A nanobody against a bacterial DUF2969 domain, one set of substitutions at a time

One glutamate gives this site its character: it sits on a helix among leucines, a valine and a methionine, an acidic group in the middle of a greasy surface. The target is a DUF2969 domain-containing protein from Secundilactobacillus, and the binder is a nanobody, numbered here sequentially along its chain. Every structure and every verdict below is computed: a structure prediction model scores the interface, and no assay has tested any of it.

Target sequence: MSKKNRPIEVNIEEHEDAGVTITDVLVGQTKIGEVRPVEDRFDAKLEGESTMRFKTLDEAVESLLMKYNLHHG

Starting binder sequence: EVQLLESGGGLVQAGDSLRLSCAASGRTDSIKQMGWFRQAPGKEREFVAAINLILGSTYYADSVKGRFTISRDNAKNTVYLQMNSLKPEDTAIYYCAAETKYFFNTYDDEELYDYWGQGTQVTVSS

Predicted complex (target, then binder):
């Protein structure tokens, strides 16, 4: 496996929207998307793309990062 | 600065269980991920397990999946490694490590871990 690409540094931040805690996903200091709890699931949205739905927060965040890495890797 | 102290190692029989602890002190609010690595005599240090402290995700080496469980106690800044169904090949010095940056999909890359404990010996006799 080639390891030529630099590791992606991730920062996780939170903000409130109408009493709901939203998880912001950043690469370095650039926000790439967010994860929003909806009922018993998590909606993950990469900037400029369709929403994806996952059972857990960690699945949602990791899927955003995987998709980001495919486009920028 | 961050200091890590492992405990819980010892001599056990094959099939036994042990629980290792790693207590973090100092600037513990800076820790993003913690992991366990091990080194057997004459071998290179290898990844065992890791936990992302931001998301709660856990990761395991194939050789320990289903037998080992990594967990945390947020109130005590402590990470645990529950080791069940121990085998002689699990004999090693076990090191706790901490990473103050979150790098995607690099949980098994020891070069990215900033702080290391002194290690605790686990010996599994047949």

The glutamate is the target's E62. Around it on the helices lie D58, V61, L65 and M66. Beside them runs a strand with V10 and I12, preceded by a loop with P7, I8 and E9. In the starting binder, CDR3 lies along the loop and strand: the backbones of Y102 and F104 hydrogen-bond to those of V10 and I8, F103 covers P7 and E9, and K101 forms a salt bridge with E9. From CDR2, I54 meets I12, L55 meets D58 and V61, and S57 hydrogen-bonds to D58 and E62.

Problem: In trial 1, three neighboring aromatics of CDR3 change together. What consequence does Y102W+F103Y+F104W have for the binding of the binder to the target?

Solution: Binding is predicted to become stronger, and all three substitutions are carried forward. W102 keeps the backbone bond to V10 and the contacts with V10 and I12, and adds L65. W104 keeps its place on I8, L65 and M66, and gains N69 and E62, the latter with a hydrogen bond. Y103 still covers P7 and E9. The larger tryptophans probably help by burying more surface, though the trial doesn't separate the three.

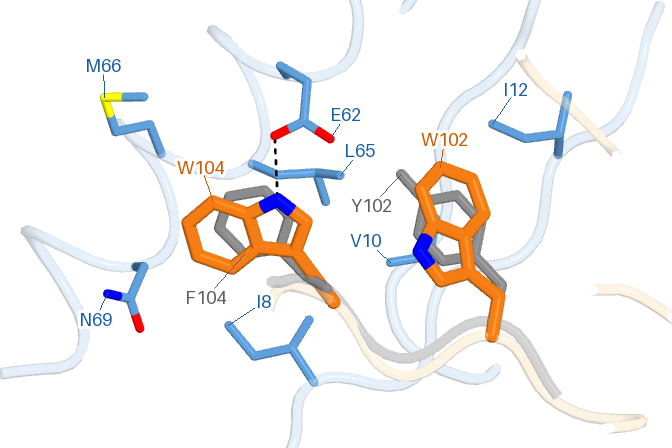
Close-up of Y102W and F104W, with the old side chains gray, the new ones orange and the target's I8, V10, I12, E62, L65, M66 and N69 blue. These views use one predicted model apiece and draw its polar contacts as dashes; only those that persist from model to model count as bonds in the text.

Problem: Trial 2 changes the same three CDR3 positions again. Would W102R+Y103F+W104F disrupt binding to the target?

Solution: Yes, binding is predicted to be badly disrupted, and the running best stays. The model no longer settles on a trustworthy placement for any of the three residues, so the contacts of W102 with V10, I12 and L65, and of W104 with the helix, can't be counted on. A likely reason is that R102 brings a charge to a spot lined with V10, I12 and L65.

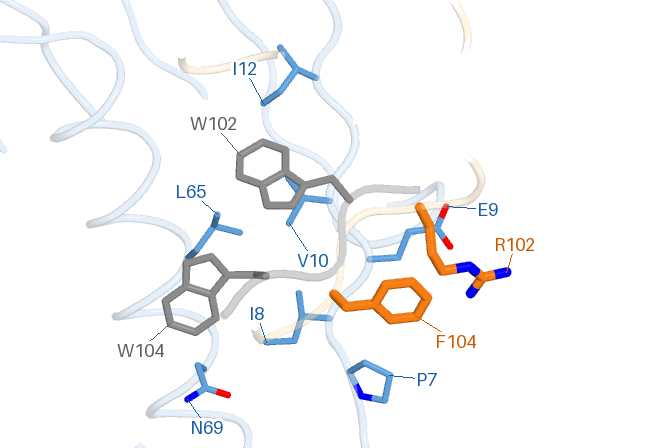
Close-up of W102R and W104F, laid onto the earlier design's pose, near the target's P7, I8, E9, V10, I12, L65 and N69.

Problem: Trial 3 puts aliphatic side chains at all three positions. Were the binder to carry W102M+Y103I+W104I, how would it fare against the target relative to the running best?

Solution: Likely much worse than the reference, which is kept. The predicted pose is again unreliable at all three positions, leaving the tryptophans' broad contacts and the hydrogen bond from W104 to E62 without a dependable replacement. Methionine and isoleucine are greasy, but they lack the wide, flat ring system of tryptophan, which may be what this surface rewards.

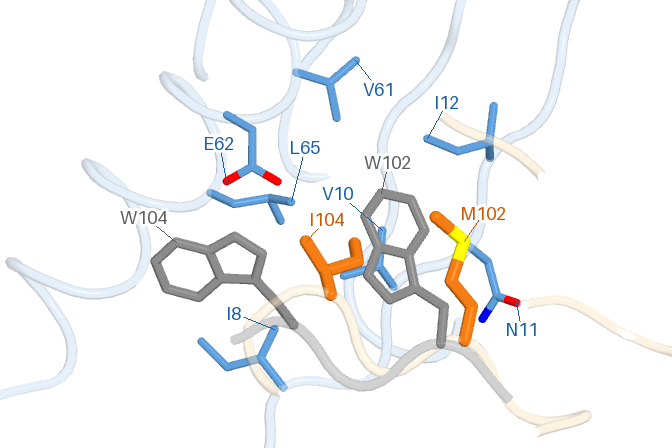
Close-up of W102M and W104I, laid onto the earlier design's pose, near the target's I8, V10, N11, I12, V61, E62 and L65.

Problem: Trial 4 works around the tryptophans, at three other CDR3 positions. Could you possibly give me your verdict on K101Y+Y103W+N105G: a help, a hindrance, or neither for binding the target?

Solution: A serious hindrance, by prediction, so none of it is kept. K101 had a salt bridge with the target's E9; Y101 still touches E9 but has no positive charge to offer it, which may account for part of the loss. W103 covers P7 and E9 just as Y103 did, W104 picks up V10, and position 105 has no steady contact before or after.

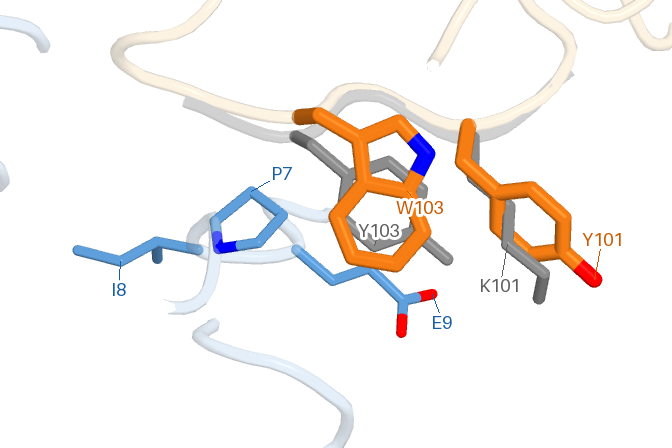
Close-up of K101Y and Y103W beside the target's P7, I8 and E9.

Problem: Trial 5 reaches into CDR2 as well as CDR3. What consequence does S57Y+W102R+D109Y have for the binding of the binder to the target?

Solution: Binding is predicted to become much weaker, and the running best stands. S57 only grazed D58 here, W102 lay over V10, I12 and L65, and D109 rested on K3; none of the replacements has a dependable placement. As in trial 2, the charge of R102 suits a greasy patch poorly, although the other two changes may share the blame.

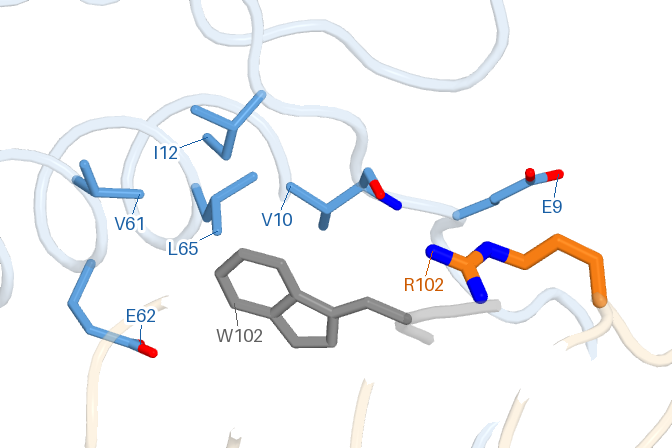
Close-up of W102R, laid onto the earlier design's pose, near the target's E9, V10, I12, V61, E62 and L65.

Problem: Trial 6 changes one CDR2 residue and two in CDR3. Would I54L+Y103K+D109N disrupt binding to the target?

Solution: Yes, the prediction is weaker binding, though not a collapse, and the substitutions are dropped. L54 makes only slight contact with I12, where I54 sat firmly. K103 stays on P7 but loses E9, and N109 loses K3. W104 gains V10, evidently not enough to compensate. Losing the aromatic ring at 103 may matter, but the three changes can't be told apart.

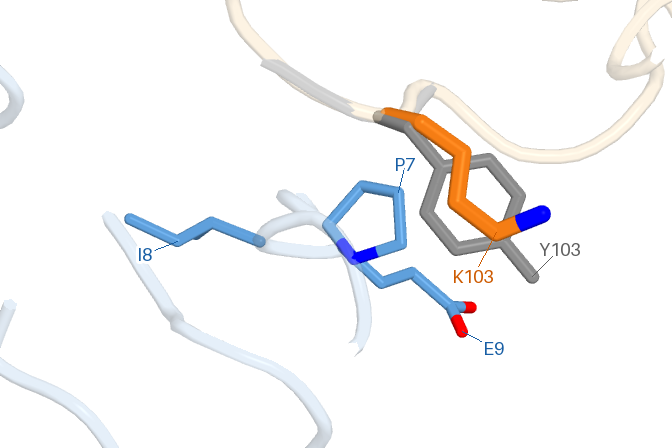
Close-up of Y103K beside the target's P7, I8 and E9.

Problem: Trial 7 alters three polar or charged residues of CDR3 and leaves the aromatics alone. Were the binder to carry E99A+N105Q+D109R, how would it fare against the target relative to the running best?

Solution: Likely better than the reference, so all three are carried forward. The contacts don't explain it: position 99 touches nothing steadily before or after, Q105 only brushes E62, and R109 gives up the contact D109 had with K3. One possible reason is charge, since the binder sheds two acidic groups and gains a basic one near a site that holds E9, D58 and E62.

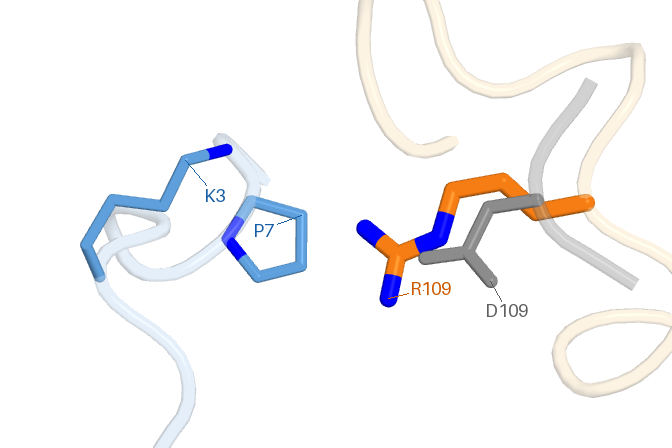
Close-up of D109R, with the target's K3 and P7.

Problem: Trial 8 builds on that new running best, with two changes in CDR2 and one in CDR3. Could you possibly give me your verdict on I54Y+S57P+W104Y: a help, a hindrance, or neither for binding the target?

Solution: A hindrance, and a large one by prediction, so the running best is unchanged. Y104 keeps every contact of W104 and adds a hydrogen bond to the backbone of M66, so the visible losses are in CDR2. Y54 has no steady hold on I12, and P57 merely skims D58, where S57 had a hydrogen bond. Proline's side chain can't form one, which may be part of the reason.

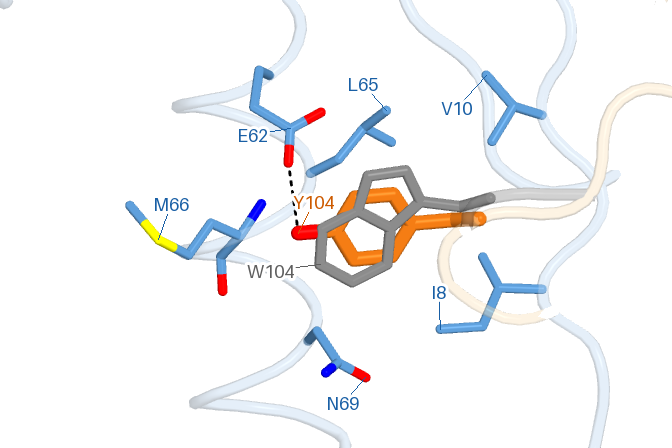
Close-up of W104Y among the target's I8, V10, E62, L65, M66 and N69.

Problem: Trial 9 swaps one CDR2 residue and two CDR3 residues. What consequence does L55N+K101N+Y103L have for the binding of the binder to the target?

Solution: Binding is predicted to become much weaker, and nothing is kept. In the running best, L55 rests on L57, D58 and V61, K101 has only a light touch on E9, and Y103 covers P7 and E9. The variant gives no reliable placement for their replacements. Polar N55 is probably a poor stand-in for a leucine that sits against L57 and V61.

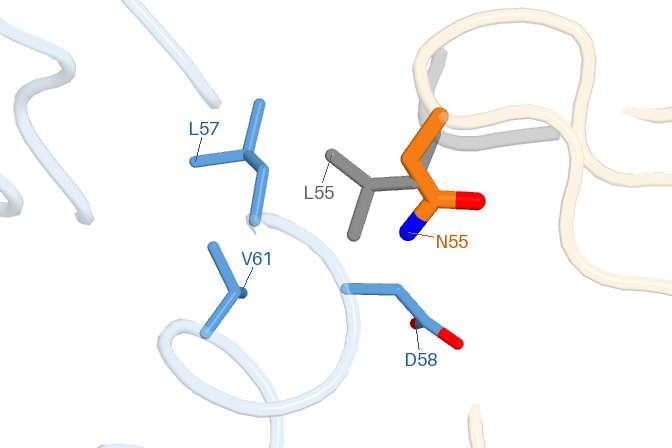
Close-up of L55N, laid onto the earlier design's pose, near the target's L57, D58 and V61.

Problem: Trial 10 repeats the asparagine at 55 with new partners in CDR3. Would L55N+Y103H+W104V disrupt binding to the target?

Solution: Yes, severely, according to the prediction, and the running best remains. None of the three new side chains is placed with confidence. Besides the polar N55, the small V104 can't cover the area that W104 spans over I8, E62, L65, M66 and N69, and it has no side-chain group to hydrogen-bond with E62. Either change could plausibly do the damage.

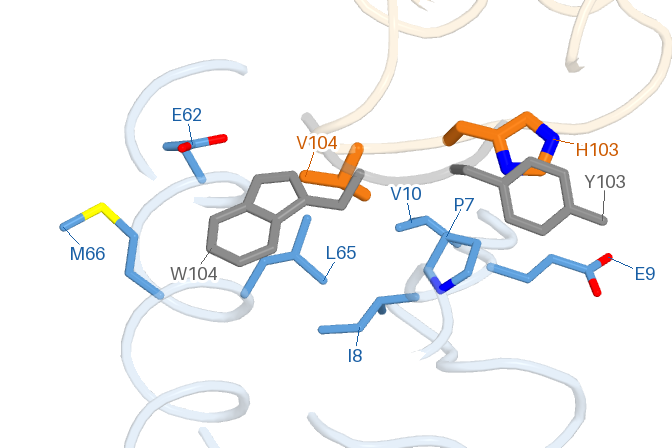
Close-up of Y103H and W104V, laid onto the earlier design's pose, near the target's P7, I8, E9, V10, E62, L65 and M66.

Problem: Trial 11 makes three CDR3 positions purely hydrophobic. Were the binder to carry K101F+Y103F+W104I, how would it fare against the target relative to the running best?

Solution: Likely far worse than the reference, which is retained. The pose can't be trusted at any of the three positions, so the light touch of K101 on E9, the cover of Y103 over P7 and E9, and the broad contacts of W104 all lose their support. I104 is smaller than tryptophan and can't hydrogen-bond to E62 through its side chain, a probable weakness.

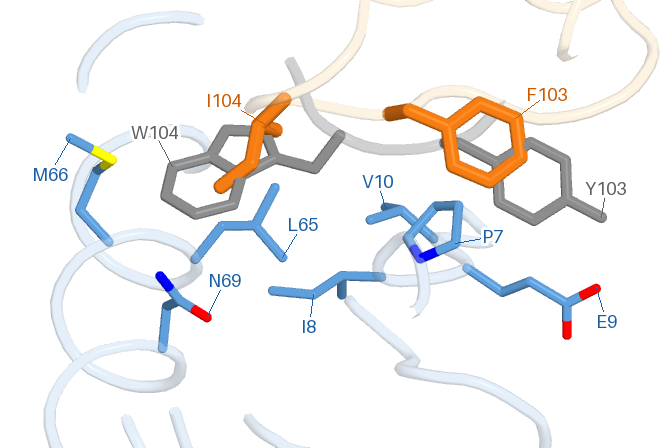
Close-up of Y103F and W104I near the target's P7, I8, E9, V10, L65, M66 and N69.

Problem: Trial 12 changes both tryptophans and the lysine before them in CDR3. Could you possibly give me your verdict on K101Y+W102A+W104H: a help, a hindrance, or neither for binding the target?

Solution: A strong hindrance, by prediction, and none of it goes forward. The model finds no dependable position for the new residues. A102 is far too small to span V10, I12 and L65 as W102 does, and H104 is smaller than the tryptophan it replaces, so a loss of buried surface is the likely reason.

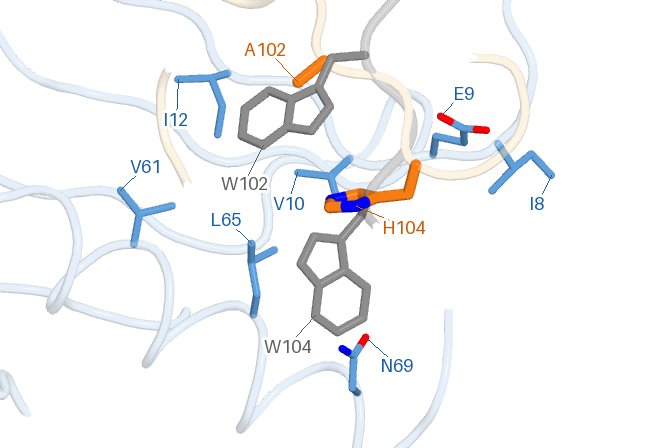
Close-up of W102A and W104H near the target's I8, E9, V10, I12, V61, L65 and N69.

Problem: Trial 13 trades one greasy CDR2 side chain for another and changes two CDR3 aromatics. What consequence does L55F+Y103L+W104M have for the binding of the binder to the target?

Solution: Binding is predicted to become much weaker, and the running best stands. The contacts of L55 with L57, D58 and V61, of Y103 with P7 and E9, and of W104 with I8 and the helix all give way to uncertain placements. Hydrophobic character alone seems not to suffice; F55 may be too bulky, and M104 lacks tryptophan's aromatic surface.

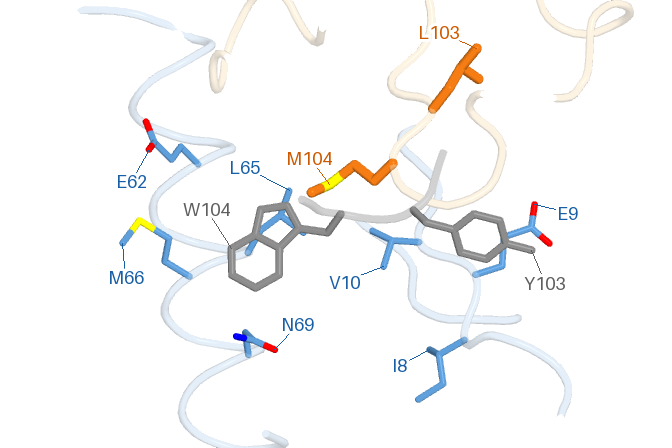
Close-up of Y103L and W104M near the target's I8, E9, V10, E62, L65, M66 and N69.

Problem: Trial 14 stays within CDR3. Would K101N+W104H+Q105R disrupt binding to the target?

Solution: Yes, the prediction is a heavy loss, and the substitutions are discarded. K101 and Q105 had only faint contacts, with E9 and E62, while W104 carried much of the interface. With no trustworthy placement for the replacements, the smaller H104 is the likeliest weak point, though that remains an inference.

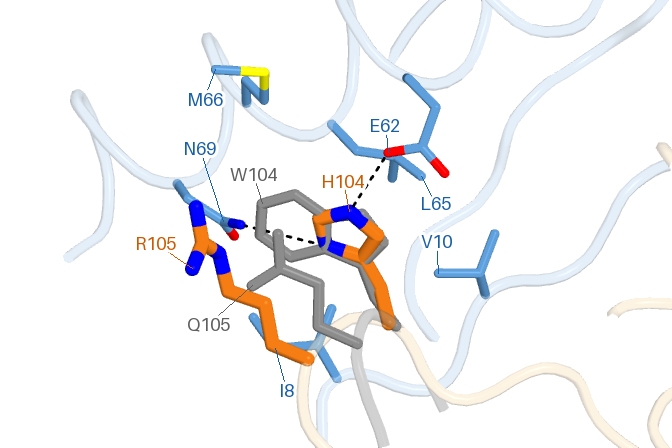
Close-up of W104H and Q105R near the target's I8, V10, E62, L65, M66 and N69.

Problem: Trial 15 touches all three loops, one residue in each. Were the binder to carry K32Y+S57N+Y103V, how would it fare against the target relative to the running best?

Solution: Likely far worse than the reference, so the running best is kept. In CDR1, K32 had a hydrogen bond to N11; Y32 has only glancing contact with V10, N11 and I12. N57 rests on D58 but loses the hydrogen bond S57 made. V103 holds P7 and lets go of E9. Two lost polar bonds and a smaller side chain at 103 may add up.

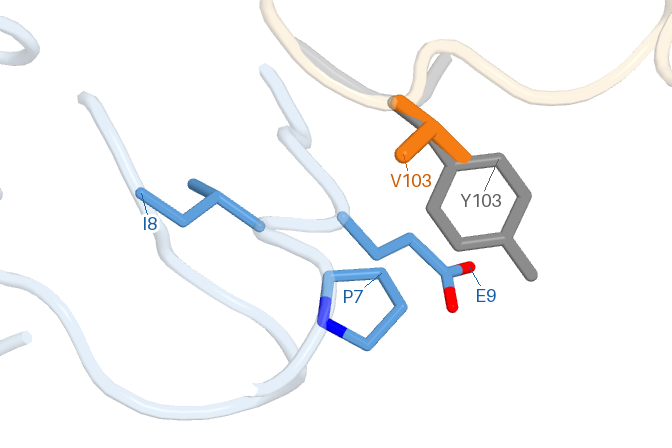
Close-up of Y103V beside the target's P7, I8 and E9.

Problem: Trial 16 changes three CDR3 residues. Could you possibly give me your verdict on W102Y+Y103V+T106V: a help, a hindrance, or neither for binding the target?

Solution: A hindrance, plain rather than severe in the prediction, and nothing is carried forward. Y102 keeps the backbone bond to V10 and its contact there but loses I12 and L65. V103 loses E9, and V106 loses a faint touch on P7. Smaller side chains at 102 and 103 probably cover less of the target.

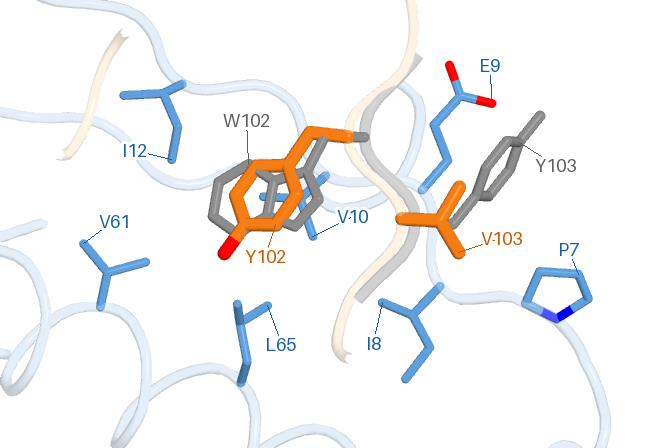
Close-up of W102Y and Y103V near the target's P7, I8, E9, V10, I12, V61 and L65.

Problem: Trial 17 tries the tyrosine at 102 again, now with one CDR2 change and another in CDR3. What consequence does S57N+W102Y+R109I have for the binding of the binder to the target?

Solution: Binding is predicted to become much weaker, and the running best remains. Y102 again gives up I12 and L65, and N57 touches D58 without the hydrogen bond. Position 109 has no steady contact either way, though I109 removes a positive charge facing a partly acidic site, which may contribute.

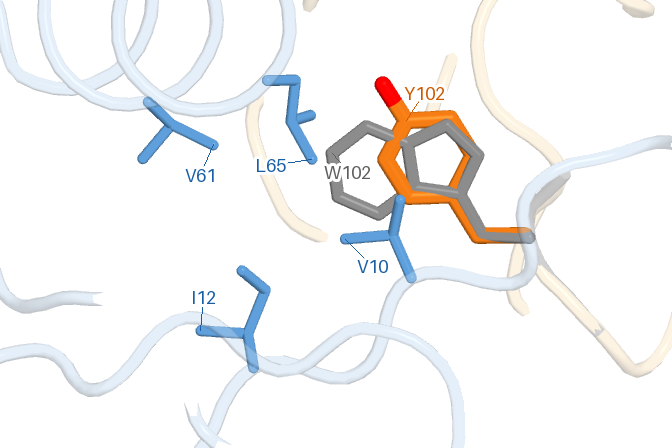
Close-up of W102Y near the target's V10, I12, V61 and L65.

Problem: Trial 18 changes one CDR2 residue and two in CDR3. Would S57Y+W104T+T106S disrupt binding to the target?

Solution: Yes, and badly, by prediction; the running best is untouched. The hydrogen bond from S57 to D58 and the wide contacts of W104 are replaced by residues the model can't place reliably. T104 is polar but small, so it probably leaves much of the surface over I8, L65 and M66 uncovered.

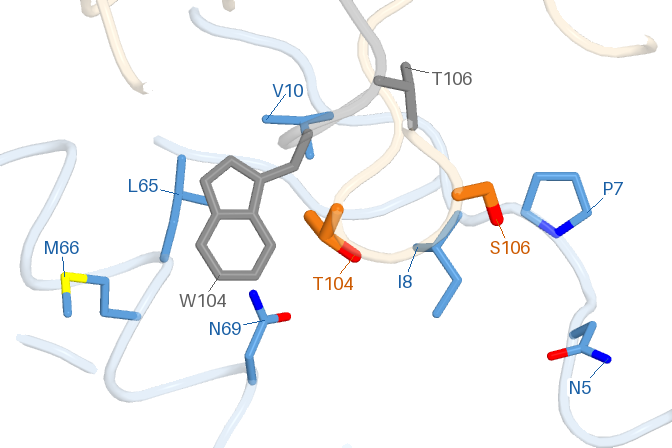
Close-up of W104T and T106S near the target's N5, P7, I8, V10, L65, M66 and N69.

Problem: Trial 19 makes one CDR2 change and two CDR3 changes. Were the binder to carry L55M+Y103I+T106R, how would it fare against the target relative to the running best?

Solution: Likely on par with the reference, which therefore stays. M55 keeps L57, D58 and V61, and I103 keeps P7 and E9; only the faint touch of T106 on P7 disappears. Methionine is close to leucine in size and greasiness, a fair reason for the tolerance at 55.

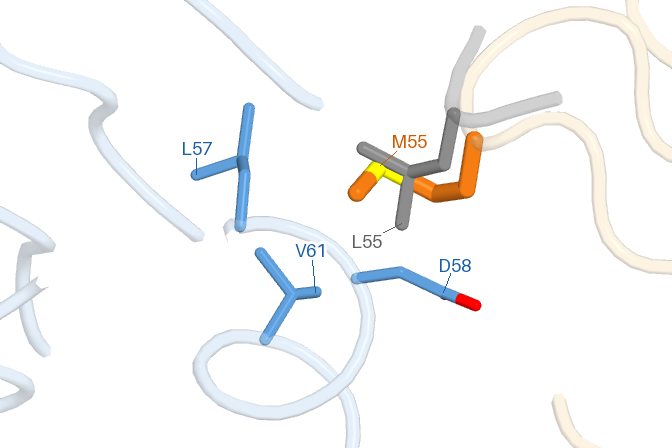
Close-up of L55M beside the target's L57, D58 and V61.

The overall best is thus the running best set in trial 7: the starting binder with E99A, Y102W, F103Y, F104W, N105Q and D109R. It is predicted to be far better than the start, with moderate confidence in its interface.

Final binder sequence: EVQLLESGGGLVQAGDSLRLSCAASGRTDSIKQMGWFRQAPGKEREFVAAINLILGSTYYADSVKGRFTISRDNAKNTVYLQMNSLKPEDTAIYYCAAATKWYWQTYDREELYDYWGQGTQVTVSS

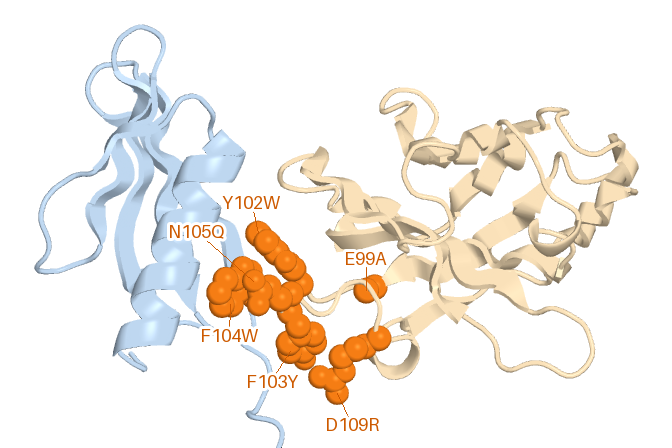
The whole final complex, target pale blue and binder pale orange, with the side chains that differ from the start as orange spheres.

What does this target want from a binder? The predictions favor a CDR3 that lies along the strand and loop, bonded through its backbone to V10 and I8, with large aromatics at 102 and 104. Tryptophan at 102 reaches V10, I12 and L65; tyrosine there keeps only V10, and arginine, methionine and alanine appear only in failing combinations. At 104, tryptophan covers I8, L65, M66 and N69 and bonds to E62. Every replacement tried in its place comes with a large predicted loss, though always in company, and tyrosine kept the contacts.

Position 103 should cover P7 and, preferably, E9. Tyrosine does so in the best design, and isoleucine looks tolerable; lysine and valine lose E9. In CDR2, the predictions favor a greasy, unbranched or modestly sized side chain at 55, leucine or methionine, against L57 and V61, isoleucine at 54 against I12, and a small serine at 57 to hydrogen-bond with D58. In CDR1, lysine at 32 bonds to N11.

Best avoided are a charge at 102, a polar side chain at 55, and small residues at either tryptophan position. Keeping lysine at 101 near E9 looks prudent, and a less acidic CDR3 may help, but both lessons rest on combined substitutions and remain tentative.